A nanobody against a bacterial HicB family protein

The target, a HicB family protein: MKGLTYLAILEPSGEKSYSLRFPDMPGCYSDGKDLEDALKNAKDALELHYYGIVKDGEEVPESTGTVSQEEAEGCLVCPVTIYPDVVMEKYNNKKIKTNCTLPAWLKEIAENNHINYSQVLESAIKQKLGLNQ

The starting nanobody: QVQLQESGGGLVQAGGSLRLSCAASGTTISSYYTGWYRQAPGKQREWVAGITRLGNIHYADFVKGRFTISRDNAKNTVFLQMNSLKPEDTAVYYCNRKYYDGDGYGNPWGKGTQVTVSS

Folding the sequences together gives this model.
Amino acid sequence: MKGLTYLAILEPSGEKSYSLRFPDMPGCYSDGKDLEDALKNAKDALELHYYGIVKDGEEVPESTGTVSQEEAEGCLVCPVTIYPDVVMEKYNNKKIKTNCTLPAWLKEIAENNHINYSQVLESAIKQKLGLNQ
Amino acid sequence: QVQLQESGGGLVQAGGSLRLSCAASGTTISSYYTGWYRQAPGKQREWVAGITRLGNIHYADFVKGRFTISRDNAKNTVFLQMNSLKPEDTAVYYCNRKYYDGDGYGNPWGKGTQVTVSS
Repeated sequence: MKGLTYLAILEPSGEKSYSLRFPDMPGCYSDGKDLEDALKNAKDALELHYYGIVKDGEEVPESTGTVSQEEAEGCLVCPVTIYPDVVMEKYNNKKIKTNCTLPAWLKEIAENNHINYSQVLESAIKQKLGLNQ
Repeated sequence: QVQLQESGGGLVQAGGSLRLSCAASGTTISSYYTGWYRQAPGKQREWVAGITRLGNIHYADFVKGRFTISRDNAKNTVFLQMNSLKPEDTAVYYCNRKYYDGDGYGNPWGKGTQVTVSS
């Protein structure tokens, strides 16, 4: 799975808060109440912006992988990686069949407890990859 | 459903001022980033200014010092105050926000509001 990485600039905007932007992705801005929130929102903003560019049929800006010292002064510079295939799947909400196997004893117990395999699998994968809260 | 409606465009002489409005319905205006964009005939749509959820404001270099974005949460509206207008500012102006919620993805682009600056 190929990722795209853009540098985010996180500028302090209050006591604990940050304003954030992507120099290589014009119009992609967000913020956060603290660093952890800002990092989460940076990823969300980049994914949503990327999806919007693709859906509008526009050309995705190329990542330079650099920022000038002047632009970074007083800021945190954080690489943010998105995965185009995952982004498109997330926002298209299309379900695709996947074949998998389980030990027979586990399959029997799961069916007796009415487990939705697709829901559990999706949730577990998202959690392992850090794609959801 | 989320709707954004632009208004406030018109014909103005160079050096004049206009105030654009972006009224939201079906959403709280401060729940997502809101951006102003413009598109002149034969050109690509370009970003002009934006305001984040927490109220952080950003401008494109070509409008800095002339345009002011603001938000009124009580009116559920984002404004773009455009001063010292130039003929080069002639374009259709759009407000836009990309969103993803329980109903899925949205990226509404309405009809926009025409701004024409004469010399």

Residues are numbered sequentially along each chain, not by an antibody scheme. All structures and binding effects described here are computed, and none has been measured at the bench.

The site has two main parts. One is a strand surface carrying the target's Ser19, Tyr29, Ser30 and Asp31, which the nanobody covers with CDR2, helped by Tyr33 of CDR1 and framework Trp47. The other is a helical face running from the target's Leu48 to Asp56. CDR3 lies against this face and reaches on to the target's Lys90 and Tyr91.

The first step is Y105W in CDR3, where the tyrosine rests against the target's Leu48, Tyr51 and Tyr91. Predicted affinity is essentially unchanged, so the starting design remains the best so far. Tryptophan keeps those neighbours and adds the target's Lys55, but the larger ring seems to offer no net advantage.

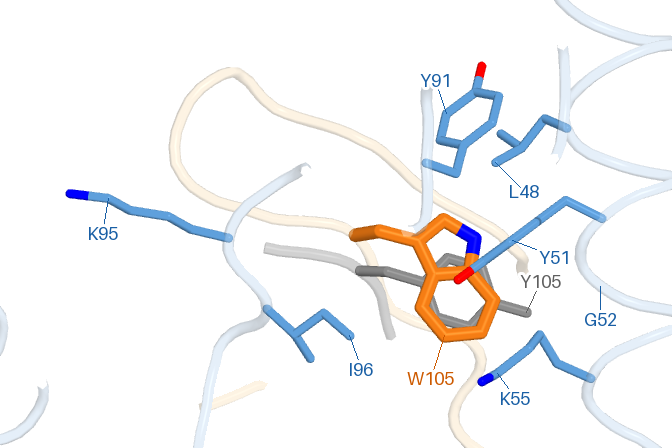
Y105W near the target's Leu48, Tyr51, Lys55 and Tyr91, with the old binder laid onto the new pose, the old side chain gray, the new one orange and target residues blue. Here and below, any dashes link polar atoms that lie close in one sampled model; the text follows the consensus of the predictions, so the two can differ.

R53S replaces a CDR2 arginine that only grazes the target's Asp31 and Asn41. The modelled interaction is about as strong as before, and the substitution is not kept. Serine makes a hydrogen bond to Asp31, which may simply offset the loss of a positive charge near that carboxylate.

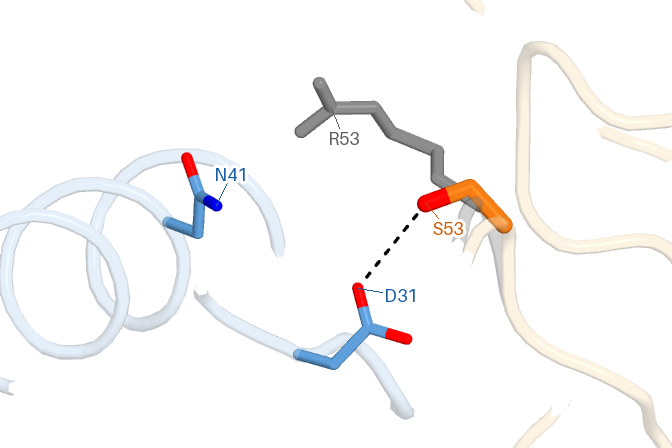
R53S beside the target's Asp31 and Asn41.

Next is K98S. This CDR3 lysine lies along the target's helix, touching Leu48, His49 and Gly52. Predicted affinity is lower, and Lys98 stays. The variant cannot be placed on the target reliably, so there are no new contacts to read. Serine presumably lacks the reach to cover the helix, and it also gives up the charge.

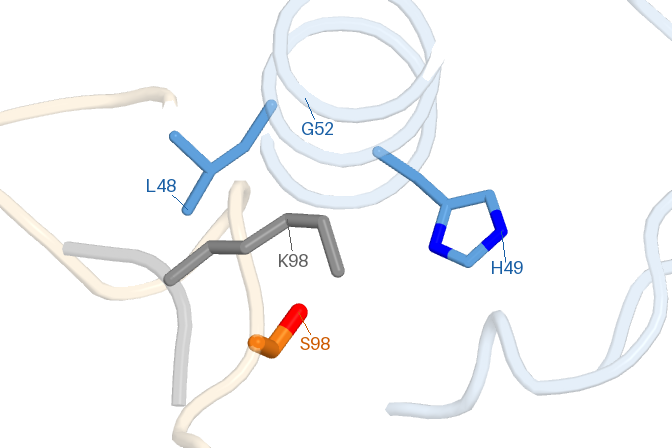
K98S, laid onto the earlier design's pose, with the target's Leu48, His49 and Gly52.

In L54R, the CDR2 leucine being replaced sits against the target's Asp31 and hydrogen bonds to it through its main chain. Predicted affinity holds roughly level, and leucine is retained. Arginine preserves both interactions and extends to the target's Lys33. A main-chain bond can survive a change of side chain, which probably explains the tolerance.

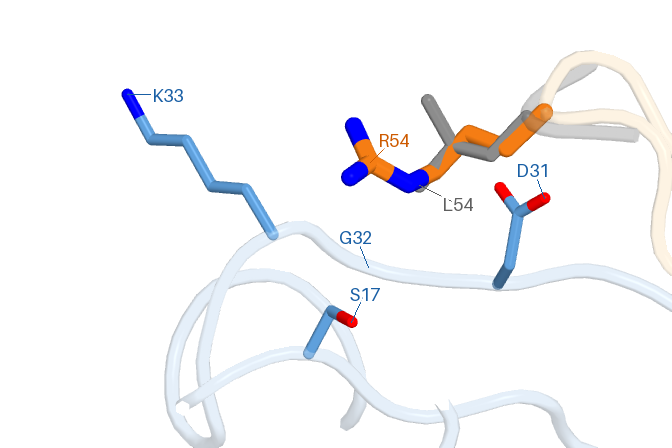
L54R with the target's Asp31, Gly32 and Lys33.

Y100E changes a CDR3 tyrosine that leans on the target's Lys90 and Tyr91 and hydrogen bonds to the backbone of Lys90. The modelled interaction gets weaker, and the substitution is dropped. No trustworthy pose emerges, so any explanation is tentative. A third carboxylate, in a loop that already carries Asp101 and Asp103, may be poorly tolerated.

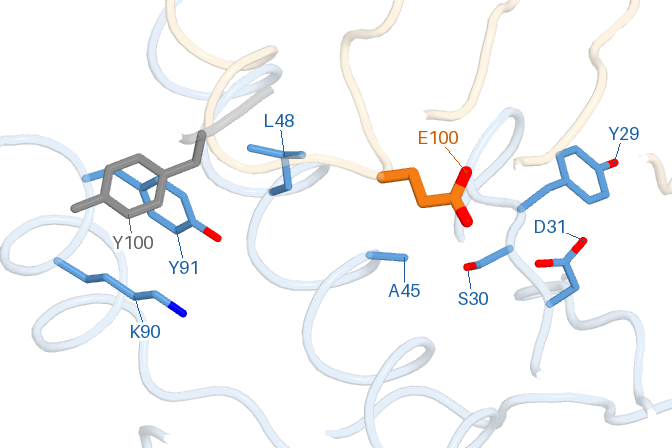
Y100E, laid onto the earlier design's pose, with target residues including Leu48, Lys90 and Tyr91.

The step H58F returns to CDR2, where the histidine hydrogen bonds to the target's Ser19 and lies against Tyr29. Predicted affinity is higher, and this becomes the best design so far. Phenylalanine gives up the hydrogen bond and keeps the Tyr29 contact. A nonpolar ring costs less to take out of water than an imidazole, which likely makes it the better partner for that tyrosine.

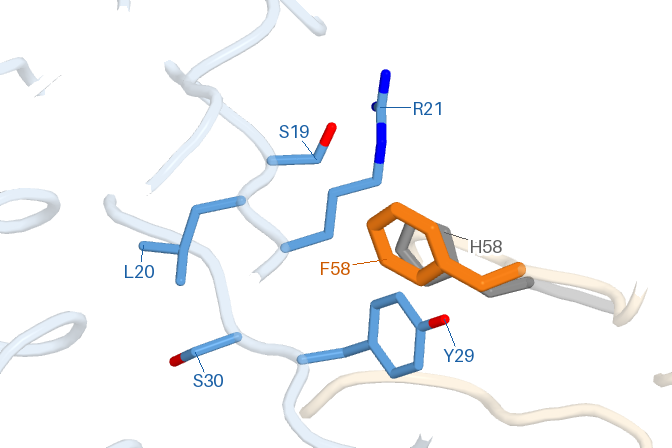
H58F among the target's Ser19, Leu20, Arg21, Tyr29 and Ser30.

With Phe58 in place, G102Y puts a ring on a CDR3 glycine that has no consistent contact with the target. Predicted affinity is lower, so the glycine stays. The tyrosine meets the target's Tyr91, Lys94 and Ile96 and hydrogen bonds to the Tyr91 backbone, but the whole pose moves. The binder's Tyr99 arrives on the helix, while its Tyr33 and Thr52 leave the target's Tyr29 and its Lys98 leaves Leu48. The new contacts appear to come at the expense of more useful ones.

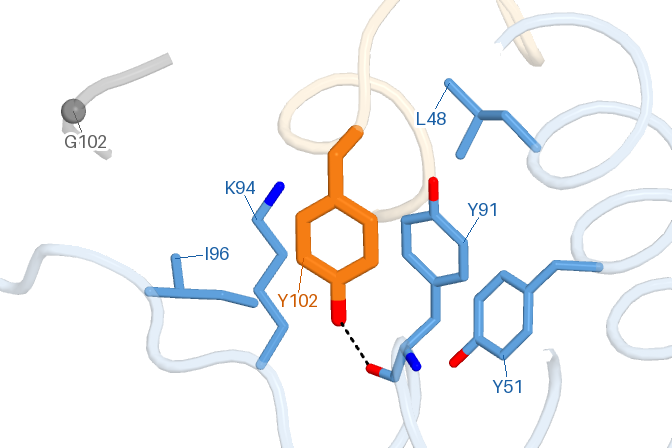
G102Y near the target's Tyr91, Lys94 and Ile96, with the old binder laid onto the new pose.

Y33K exchanges the CDR1 tyrosine that lies against the target's Tyr29. The modelled interaction gets stronger, and the substitution joins H58F in the best design so far. Lysine still touches Tyr29 and now hydrogen bonds to its backbone, and the binder's Thr34 makes a main-chain bond to the same residue. Trp47 gains the target's Pro26 and Phe58 gains Leu20, although Leu54 loses its main-chain bond to Asp31. A slim, flexible side chain ending in a donor probably lets the nanobody settle more closely on this strand.

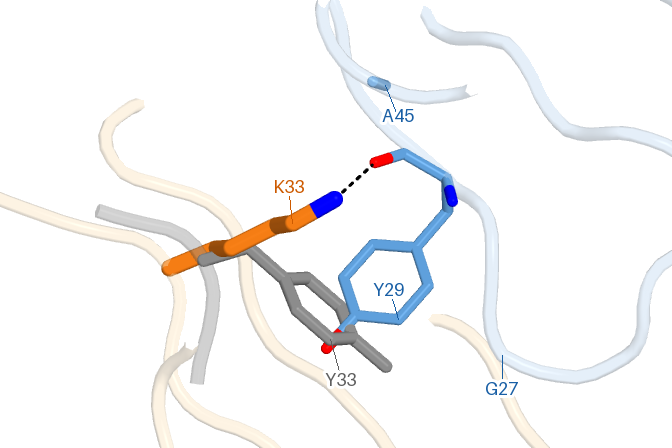
Y33K with the target's Gly27, Tyr29 and Ala45.

G50M+G104N changes two glycines together: Gly50 in CDR2, which just brushes the target's Tyr29, and Gly104 in CDR3, in light contact with Lys94 and Lys95. Predicted affinity is much lower, and neither is kept. Asn104 stays marginal, whereas Met50 presses on Tyr29. The binder's Lys33 no longer lies against that residue, the Thr34 bond goes, and Trp47 leaves the target's Pro26. Crowding around Tyr29 is plausible, but the two substitutions cannot be judged separately.

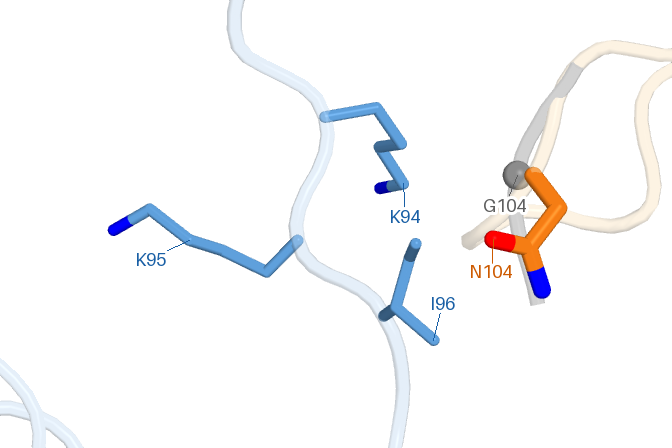
G104N with the target's Lys94, Lys95 and Ile96.

D101Y alters a CDR3 aspartate with no lasting hold on the target. There is little change in predicted affinity, and the best design so far stands. The tyrosine finds no steady partner either, yet the pose shifts. The binder's Lys98 trades its contacts with the target's Leu48 and Gly52 for salt bridges to Asp56 and Glu58, and Tyr100 leaves the target's Tyr91. Gains and losses seem to cancel.

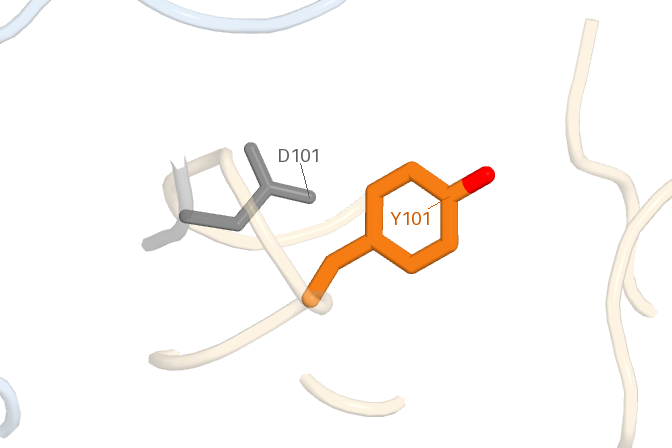
D101Y, with the old binder laid onto the new pose and no target residue near enough to draw.

G50A+N107K pairs a methyl group at Gly50, beside the target's Tyr29, with a change to CDR3 Asn107, which by now only skims the target's Asp56. The modelled interaction weakens, and both are set aside. Neither new side chain holds a contact, so the lysine does not pair with Asp56. The pose moves, bringing the binder's Tyr99 onto the helix but costing the Thr34 bond to Tyr29 and the Lys98 contacts with Leu48 and Gly52. Either substitution could be responsible.

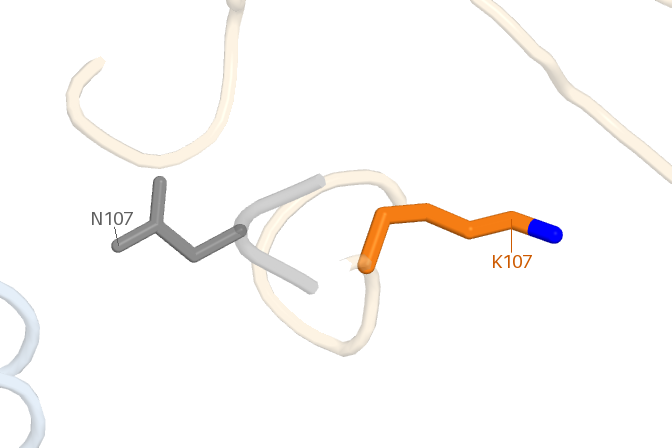
N107K, with the old binder laid onto the new pose and no target residue within drawing range.

Both substitutions in Y100K+D103V fall in CDR3. Tyr100 at this point rests on the target's Lys90, Tyr91 and Lys94, while Asp103 is only loosely in touch with Lys95 and Ile96. Predicted affinity is higher, and the pair is carried forward in the best design so far. The new residues do little directly, with Lys100 grazing the target's Leu48 and Val103 grazing Lys94. The pose shifts, however. The binder's Lys98 forms a salt bridge with Asp56, and Tyr99 takes over the Leu48 contact that Lys98 and Tyr105 give up. A less negative loop may sit better near the target's Asp56 and Glu58, which would also fit the Y100E result, though neither substitution can be credited alone.

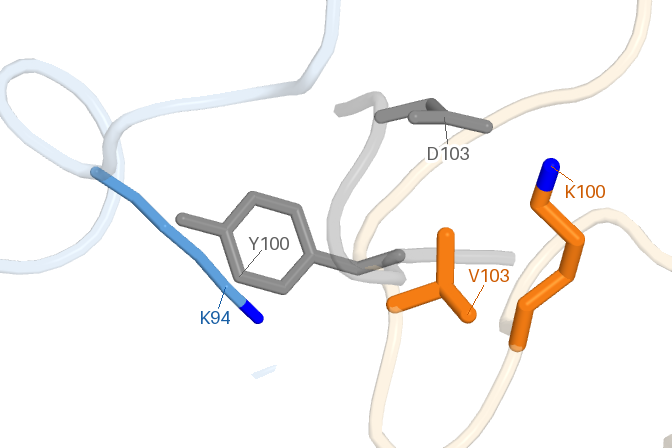
Y100K+D103V with the target's Lys94, the old binder laid onto the new pose.

G104D revisits the CDR3 glycine, now lightly touching the target's Leu48 and Lys94. Predicted affinity is lower, and Gly104 is retained. The aspartate makes no stable contact, so the contacts explain little. The loop may need glycine's backbone freedom here, an idea also compatible with the earlier pair containing G104N.

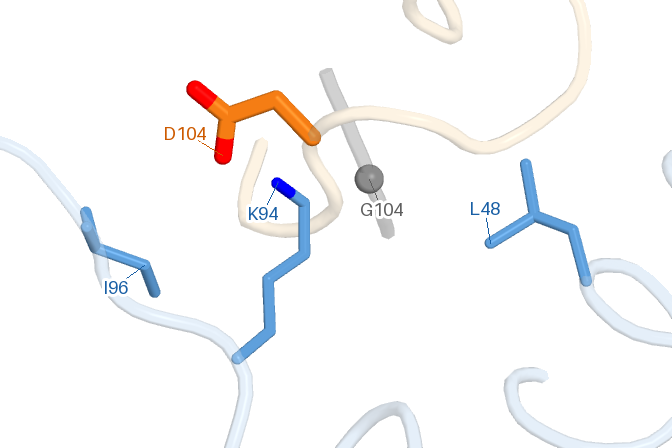
G104D near the target's Leu48, Lys94 and Ile96.

T34G removes a CDR1 side chain from a residue that is by now only marginally in contact with the target's Tyr29. The modelled interaction gets weaker, so threonine stays. Glycine makes a main-chain hydrogen bond to Tyr29 and the binder's Trp109 bonds to Asp56, while Tyr99 loses the target's Leu48. That loss may matter, or the β-branched threonine may help hold the nanobody's own strand in shape.

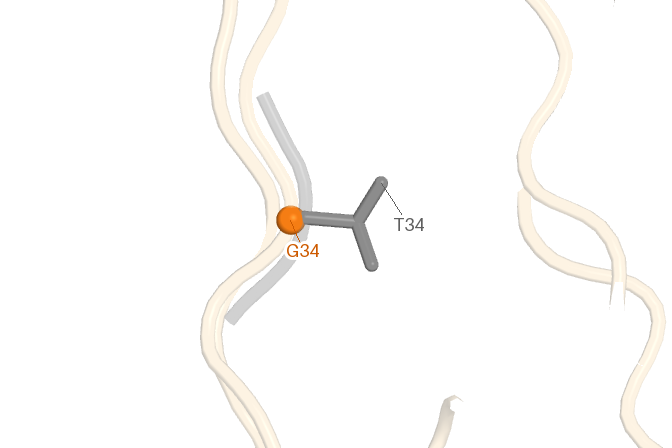
T34G, with no target residue close enough to be shown.

F58Y adds a hydroxyl to the CDR2 phenylalanine, which now nestles among the target's Ser19, Leu20, Arg21 and Tyr29. Predicted affinity is much lower, and Phe58 stays. Tyrosine hydrogen bonds to the backbone of Leu20 and Ser30 and keeps most of the ring's neighbours, though not Ser19. Those bonds probably fail to repay the cost of fitting and burying a hydroxyl. As with histidine, a hydrogen-bonding ring does less well here than a plain one.

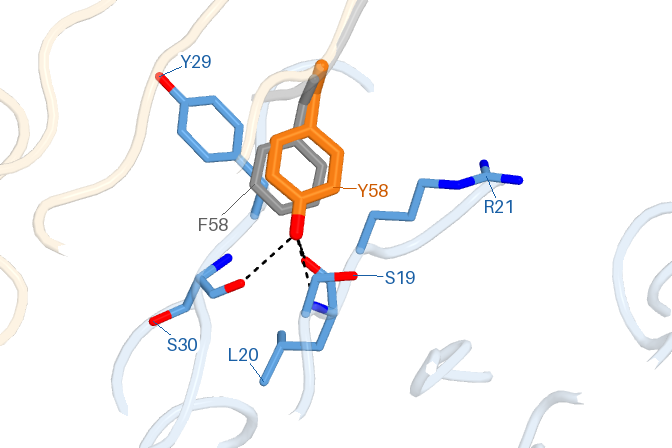
F58Y among the target's Ser19, Leu20, Arg21, Tyr29 and Ser30.

The best design overall is Y33K+H58F+Y100K+D103V. Its predicted affinity is much higher than that of the starting nanobody, and its interface is modelled with confidence.

Its sequence: QVQLQESGGGLVQAGGSLRLSCAASGTTISSYKTGWYRQAPGKQREWVAGITRLGNIFYADFVKGRFTISRDNAKNTVFLQMNSLKPEDTAVYYCNRKYKDGVGYGNPWGKGTQVTVSS

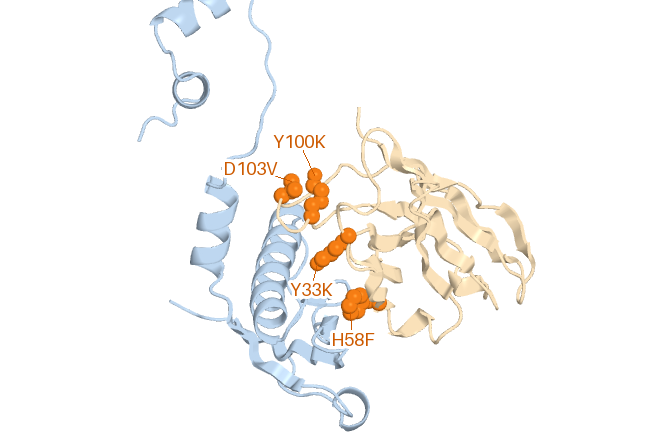
The whole final complex, with the target pale blue, the nanobody pale orange and the side chains that differ from the start as orange spheres.

On the strand surface, the predictions favor a close fit around the target's Tyr29. That means lysine at binder position 33 to reach the Tyr29 backbone, Trp47 over the target's Pro26, Gly27 and Tyr29, and a nonpolar phenylalanine at 58 against Ser19, Leu20, Arg21 and Tyr29. The binder's Thr52 and Asn56 supply small polar groups that hydrogen bond to Asp31, while positions 53 and 54 each tolerate the substitution tried.

On the helix, they favor a long, positive side chain at binder position 98 to pair with the target's Asp56, with aromatics alongside. Tyr99 covers Leu48, His49 and Gly52, and Tyr105 lies on Tyr51, Gly52 and Lys55 while hydrogen bonding to Asp56. Lys100 and Val103 are favored as a pair, apparently for their effect on how the loop sits.

The predictions argue against a polar ring at binder position 58, serine at 98, glycine at 34, a bulky residue at 102 and acidic residues at 100 or 104. Gly50 is probably best left alone, although it was only changed in pairs. An added hydrogen bond or contact is not enough by itself to raise predicted affinity, especially if it disturbs the fit around the target's Tyr29.